Q: The target is a DUF1642 domain-containing protein from Listeria.

Its sequence is: MKTSEFKQAVEELGYSIGFGGASEPCFSINNRKGTLAFVEVYKVVGIDTTFGRFEQLSDAEKQSLGALLFEYAATPLDEREPERKWYLRDPVISDESFNYLKINRKTGTRTYGEKYDYGDNWQTSYTRAEIEAFTFSTEHLIEDEVSE

The starting minibinder is: MRRYYRDRYKGEVVLAQEFPVGKALEFLENMEVDEKLVSKLLEIVKNYEEIEGEIEFEISGYKGIVEKGEEDSVYIAVYE

Folding the sequences together gives this model.
Amino acid sequence: MKTSEFKQAVEELGYSIGFGGASEPCFSINNRKGTLAFVEVYKVVGIDTTFGRFEQLSDAEKQSLGALLFEYAATPLDEREPERKWYLRDPVISDESFNYLKINRKTGTRTYGEKYDYGDNWQTSYTRAEIEAFTFSTEHLIEDEVSE
Amino acid sequence: MRRYYRDRYKGEVVLAQEFPVGKALEFLENMEVDEKLVSKLLEIVKNYEEIEGEIEFEISGYKGIVEKGEEDSVYIAVYE
């Protein structure tokens, strides 16, 4: 479960969600009477429902919120955010139609073109793991992070 | 970054959340808690621009802190 999906799901249950602490990064989940729970950002199963206002919830409310908290908190940390990707741009070439690395997914052939993904066999954006696995150097290329 | 929930005070946490200021005002106006607490929090948050560091308060048996956050946000912590 992604963090953005979790936040939206909490709000759809009718709760408020926001940052809950500075020294231990966590989300705070609140209703109109106050804080119900914390869930830690950097810990698997880092759930805190020991607040009195959580105990005051109905069984149905505890079940719906509790299930959502557990689903997110049980998610591996590296799966909570969109996987980061980069375009690889040759800084010597100023024409954006021709200065981005493209790799054919089937043949491994390298070429340069525009960064747009036409949904064809040419890959234009790469994860950190993919960049580290290249059998050729890309130290001369500029990494432009893909925005979503 | 700061820790403002139960680790700082021994009382029970009533509210501990960071909000964008506009959302904080909306949230506070709809809270179902002591009206004096809500009025105090609204007074502090409406004067957000005047917050330097943190503001501590006590009212109606509650202890609380409001701290200016990043980019027009406030952190609110209240204990009873």

A: All structures and outcomes here come from predictions of the interface, not from measurements of binding.

Q: What does the replacement p.Phe27Ile do to the binder?

A: Phe27, on the binder's first helix, rests against target Ser16, Asn30 and Asn31. The predicted effect is strongly negative. No reliable bound arrangement emerges, suggesting that the starting design depends on the broad ring to cover this patch.

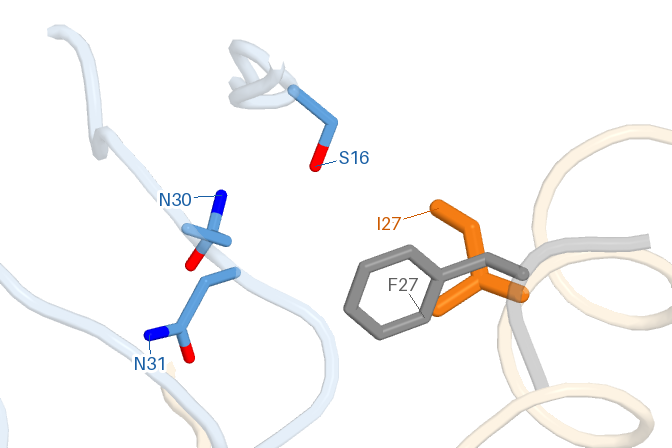
Binder p.Phe27Ile is shown with the old side chain gray, the new one orange, and target Ser16, Asn30 and Asn31 blue. Each close-up shows one of several predicted models, with close polar atoms joined by dashes; the discussion ignores those that don't recur across predictions.

Q: What about p.Asp7His + p.Met31Ser on the starting design?

A: In the binder's loops, Asp7 has no steady partner and Met31 grazes target Arg32, Lys33 and Gly34. The pair has a negative predicted effect. Ser31 hydrogen-bonds to the target's Arg32 backbone, while His7 stays unengaged. Binder Gln17 rearranges its hydrogen bonds and Phe27 loses target Asn31, which may outweigh the new bond.

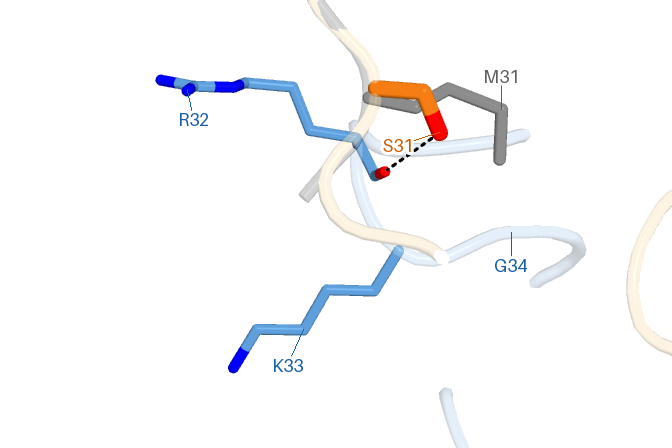
Binder p.Met31Ser is shown beside target Arg32, Lys33 and Gly34.

Q: How does p.Glu12Lys + p.Glu32Asp fare?

A: Binder Glu12 hydrogen-bonds to the backbone of target Gly52, and binder Glu32 holds target Arg32 through a backbone hydrogen bond, packing and a salt bridge. The predicted effect is negative. Lys12 finds no lasting partner, and the shorter Asp32 adds packing on target Lys33 but loses the salt bridge. Either loss could be responsible.

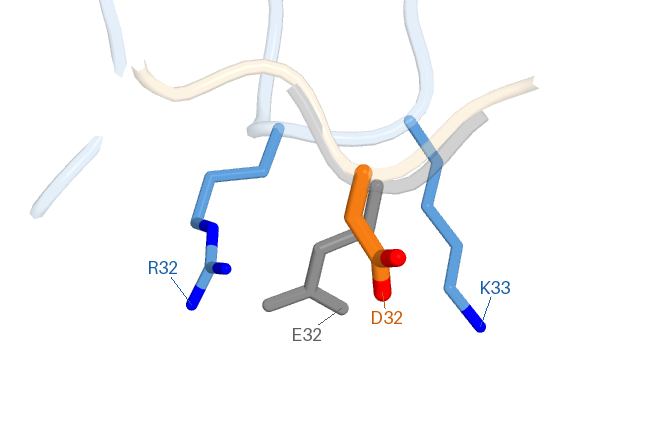
Binder p.Glu32Asp appears with target Arg32 and Lys33.

Q: And p.Glu18Thr + p.Asn30Ala?

A: Glu18, on the binder's first strand, pairs backbones with target Phe19 and lies against it; binder Asn30 only brushes target Arg32. This round's predicted effect is neutral, so the start remains the running best. Those contacts persist, and Thr18 adds a bond to the same backbone, perhaps offsetting binder Glu12's lost bond to target Gly52.

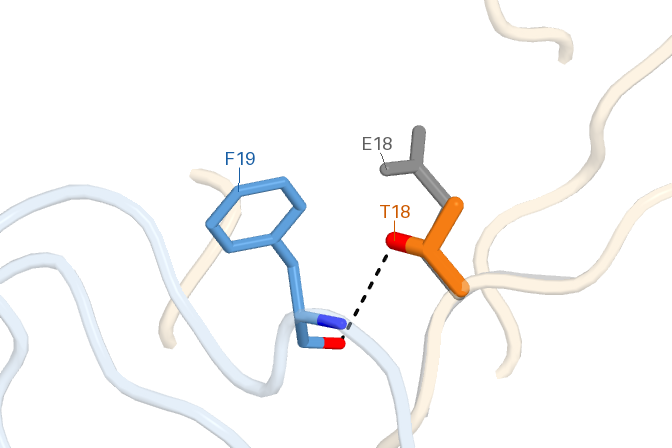
Binder p.Glu18Thr is shown with target Phe19.

Q: What happens with p.Asp7Glu + p.Leu15Ile?

A: Binder Asp7 is unengaged, and Leu15 lightly touches target Asn30 and Thr35. The predicted effect comes out negative. Both new residues behave like the old ones, though binder Phe27 loses target Asn31. The contacts offer no clear explanation.

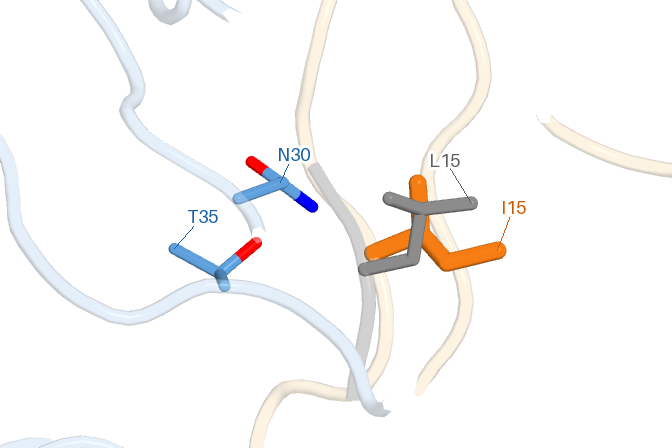
Binder p.Leu15Ile appears beside target Asn30 and Thr35.

Q: What does p.Gln17Phe do?

A: Gln17, on the binder's first strand, hydrogen-bonds to target Ser16 and Asn30 and lies against Ser16, Ile17, Gly18 and Ser28. The predicted effect is positive, and this becomes the running best. Phe17 itself packs only against target Asn30. However, binder Leu15 now meets target Gly34, binder Phe19 covers target Gly18, and binder Lys23 forms a salt bridge with target Glu11, although binder Tyr75 leaves target Gly20. The ring may help by letting its neighbours settle onto the target.

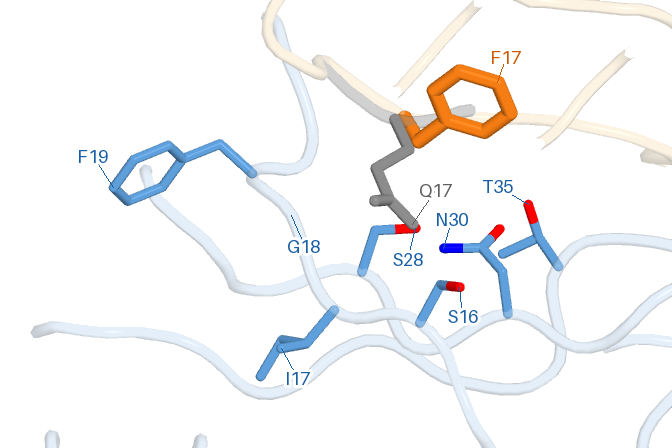
Binder p.Gln17Phe is shown among target residues including Ser16, Gly18, Ser28 and Asn30.

Q: With Phe17 carried forward, what about p.Glu32Gln + p.Glu80Asn?

A: Binder Glu32 and Glu80 form salt bridges with target Arg32 and Arg53, respectively. The predicted effect is large and negative. Gln32 keeps the backbone bond and packing, but Asn80 has no stable contact. Losing both charge pairs is the likely cost, even though binder Glu12 picks up target Arg53.

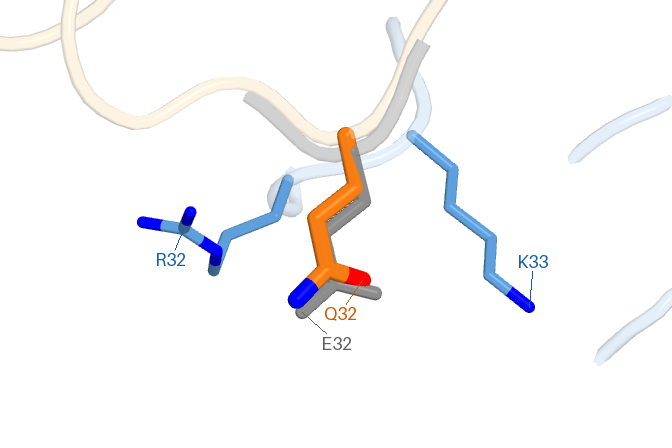
Binder p.Glu32Gln appears with target Arg32 and Lys33.

Q: How does p.Val13Ser + p.Phe27Ile turn out?

A: Binder Val13 leans on target Phe51, and binder Phe27 still covers target Ser16, Asn30 and Asn31. The predicted effect is neutral, and neither replacement is kept. Ser13 retains its contact, Ile27 just grazes target Ser16, and binder Lys23 loses its salt bridge and hydrogen bond. Binder Phe19 now reaches target Ser16, so neighbouring rings may explain why Ile27 costs less than in the first round.

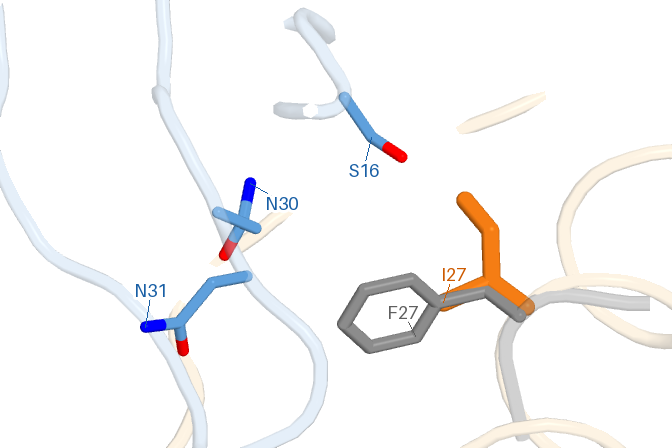
Binder p.Phe27Ile is shown near target Ser16, Asn30 and Asn31.

Q: What about p.Glu18Thr alone?

A: Binder Glu18 still has its backbone bond and packing with target Phe19. Here the predicted effect is negative. Thr18 keeps both but lacks the extra hydrogen bond seen earlier, and binder Lys23 loses target Glu11. That bridge also disappears in the preceding neutral round, so the cause is uncertain.

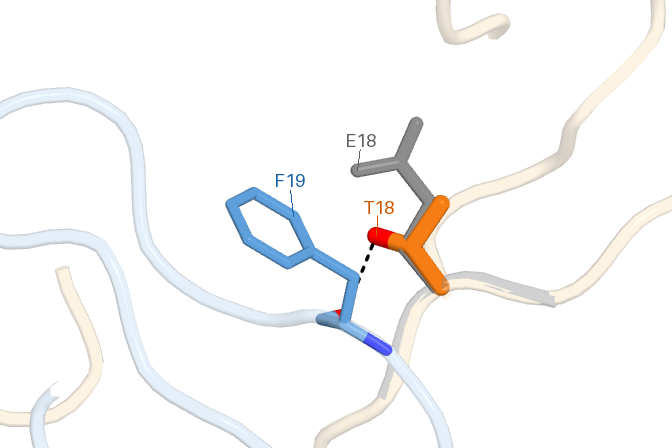
Binder p.Glu18Thr appears beside target Phe19.

Q: And p.Phe17Asp?

A: Binder Phe17 rests on target Asn30. The replacement has a strongly negative predicted effect, with no dependable placement on the target. A charged carboxylate probably pays heavily for shedding water at a site that accommodates uncharged glutamine or phenylalanine.

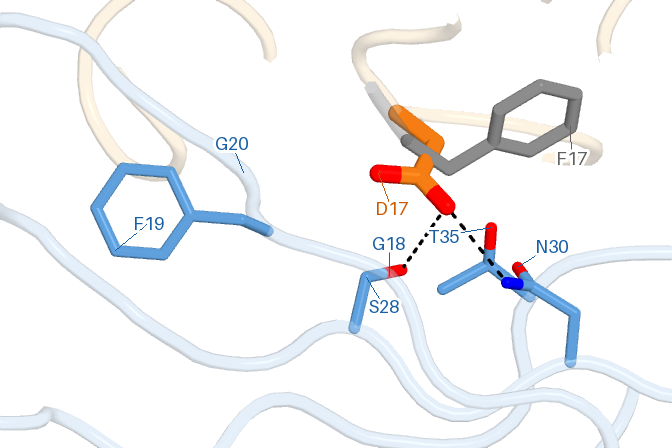
Binder p.Phe17Asp is shown with target residues including Phe19, Ser28, Asn30 and Thr35.

Q: What comes of p.Arg6Tyr + p.Glu80Gln?

A: Binder Arg6, in a loop, makes a salt bridge to target Asp48 and a hydrogen bond to Thr50, while binder Glu80 pairs with target Arg53. The predicted effect is sharply negative, and the complex cannot be modelled confidently. Removing two complementary charges is a plausible cause, though their shares cannot be separated.

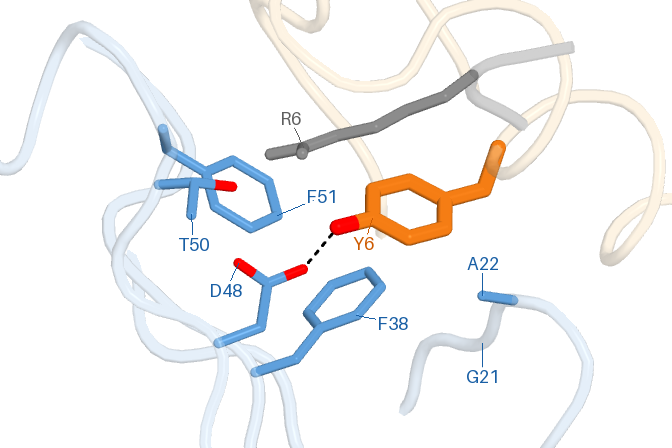
Binder p.Arg6Tyr appears with target residues including Asp48, Thr50 and Phe51.

Q: How about p.Tyr5Phe + p.Lys23Leu?

A: Binder Tyr5 touches target Phe38 and Phe51 and hydrogen-bonds to Asp48. Binder Lys23 pairs with target Glu11 and bonds to the Ile17 backbone. Together the replacements have a strongly negative predicted effect, leaving the binder's position uncertain. Each removes a polar group, the hydroxyl or the amine, that may help orient the binder.

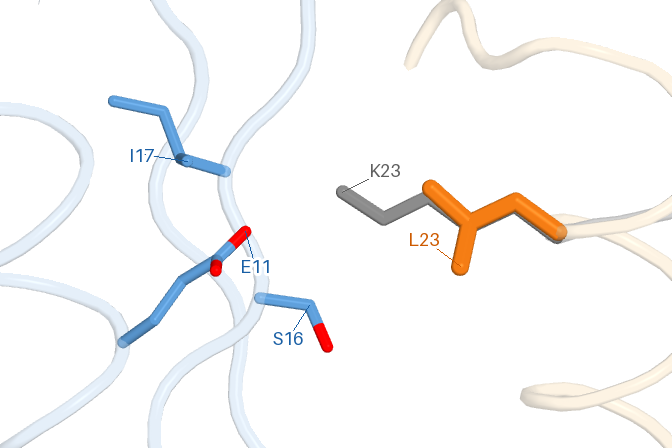
Binder p.Lys23Leu is laid onto the earlier design's pose beside target Glu11, Ser16 and Ile17.

Q: What does p.Val14Leu + p.Phe19Tyr do?

A: On the binder's first strand, Val14 pairs backbones with target Thr35 and touches Arg53, while binder Phe19 lies over target Ile17 and Gly18. The predicted effect is positive, and both join the running best. Those contacts survive, and Tyr19 adds hydrogen bonds to target Ser16 and Asn30, although binder Lys23 loses target Glu11. The hydroxyl plausibly satisfies the partners binder Gln17 once served, but Leu14 may also contribute.

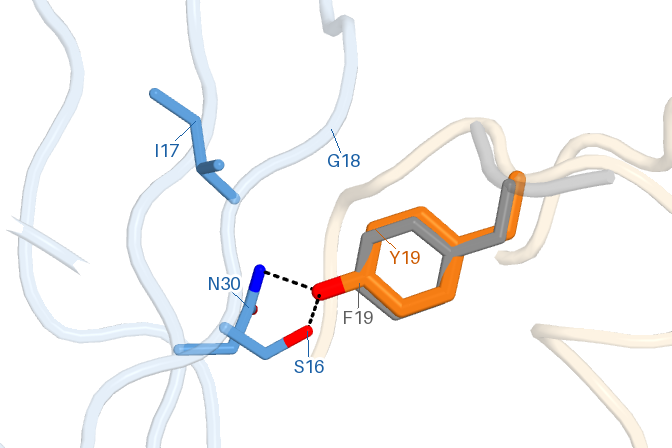
Binder p.Phe19Tyr is shown with target Ser16, Ile17, Gly18 and Asn30.

Q: From there, what about p.Ala16Pro?

A: Binder Ala16 uses its backbone to hydrogen-bond to target Ser28 and Thr35, and it touches Phe38. The predicted effect is heavily negative, with no trustworthy complex. Proline lacks a backbone amide hydrogen and tends to distort strands, so it probably breaks this network.

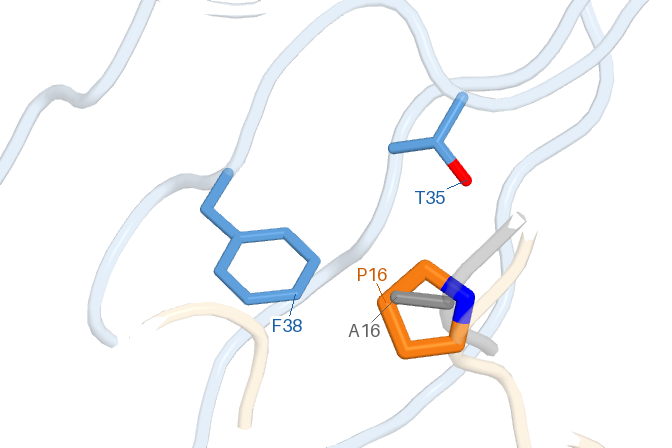
Binder p.Ala16Pro appears beside target Thr35 and Phe38.

Q: And p.Phe17Asn + p.Glu32Arg?

A: Binder Phe17 now only skims target Phe19, Ser28, Asn30 and Thr35, while binder Glu32 still holds target Arg32. A large negative predicted effect follows, without a reliable pose. The new arginine may repel the target's, and losing the ring may unsettle nearby packing.

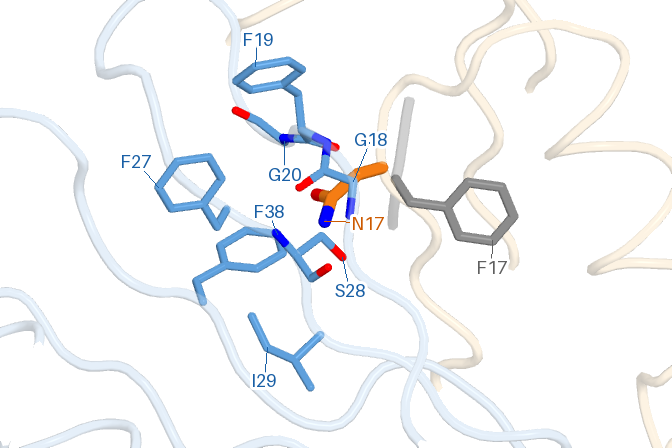
Binder p.Phe17Asn is laid onto the earlier design's pose near target residues including Phe19, Ser28 and Phe38.

Q: How does p.Tyr19Trp + p.Glu80Asp fare?

A: Binder Tyr19 bonds to target Ser16 and Asn30 and covers Ile17 and Gly18; binder Glu80 pairs with target Arg53. The predicted effect is strongly negative. Trp19 touches all four of tyrosine's partners and bonds to the Ile17 backbone, but the hydroxyl's bonds are gone. Asp80 hardly reaches target Arg53, and binder Arg6 loses its bond to target Thr50. Extra bulk apparently cannot make up for the lost polar contacts.

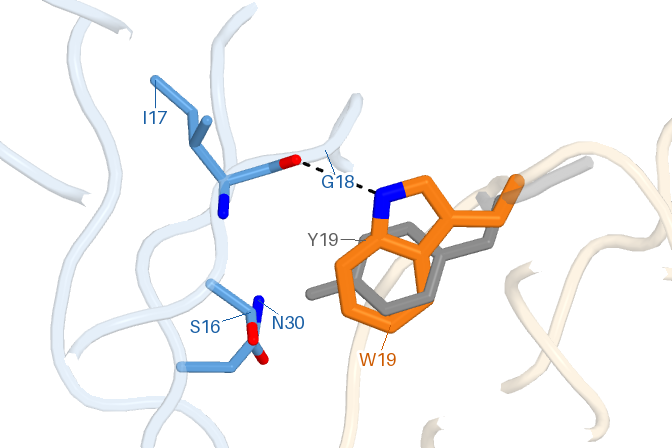
Binder p.Tyr19Trp is shown with target Ser16, Ile17, Gly18 and Asn30.

Q: What happens with p.Leu14Phe + p.Ala16Pro?

A: Both binder residues bond through their backbones to target Thr35. Leu14 also touches target Arg53, and Ala16 engages target Ser28 and Phe38. Again the predicted effect is strongly negative, with no convincing placement. Proline alone does the same, so this round says little about Phe14.

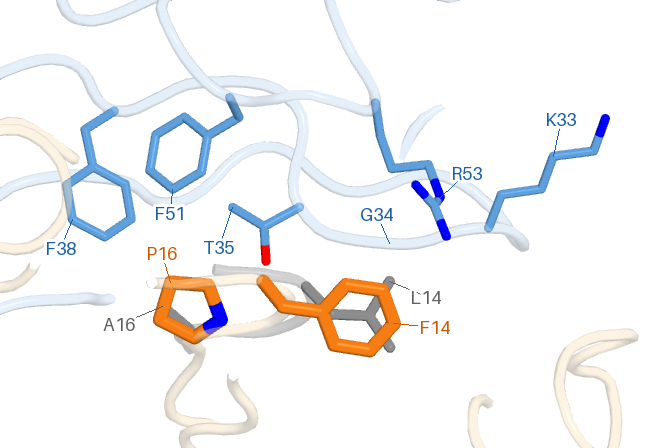
Binder p.Leu14Phe + p.Ala16Pro is laid onto the earlier design's pose near target residues including Thr35, Phe38 and Arg53.

Q: What about p.Ala16Val + p.Gly22Lys?

A: Binder Ala16 bonds to target Ser28 and Thr35 and meets Phe38, whereas Gly22, on the binder's first helix, has no steady contact. The predicted effect is positive, giving a new running best. Val16 keeps the same partners, Lys22 stays unengaged, and binder Leu14 loses target Arg53, so the contacts do not explain the gain. Valine suits strands and lysine suits helices better than glycine does, so either might steady the fold.

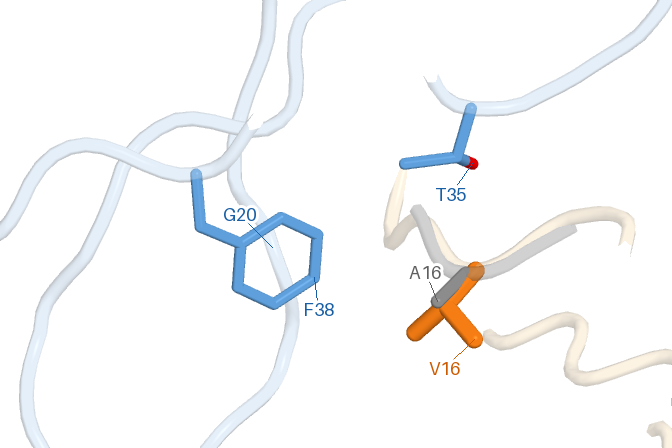
Binder p.Ala16Val appears with target Gly20, Thr35 and Phe38.

Q: Which design is best overall?

A: The one carrying p.Val14Leu + p.Ala16Val + p.Gln17Phe + p.Phe19Tyr + p.Gly22Lys. Their combined predicted effect relative to the start is strongly positive, and the interface is modelled confidently.

Its sequence is: MRRYYRDRYKGEVLLVFEYPVKKALEFLENMEVDEKLVSKLLEIVKNYEEIEGEIEFEISGYKGIVEKGEEDSVYIAVYE

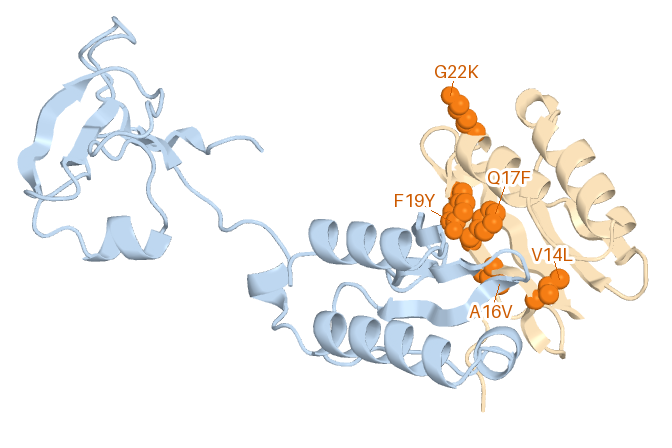
The whole final complex is shown with the target pale blue, the binder pale orange, and side chains that differ from the start as orange spheres.

Q: What does this target want from a binder?

A: The predictions favor a strand whose backbone at binder positions 14, 16 and 18 bonds to target Thr35, Ser28 and Phe19. Along it, they favor a small nonpolar side chain at 16 against target Phe38, phenylalanine at 17, glutamate at 18, and tyrosine at 19 to reach target Ser16 and Asn30. Binder Phe27 covers the same patch, though its importance depends on its surroundings.

Around that strand, they favor glutamates at binder 32 and 80, long enough to pair with target Arg32 and Arg53, and keeping binder Tyr5, Arg6 and Lys23, although this evidence all comes from paired replacements. They disfavor proline at 16, aspartate and possibly asparagine at 17, and variants that shorten, neutralize or reverse the charge of those two glutamates.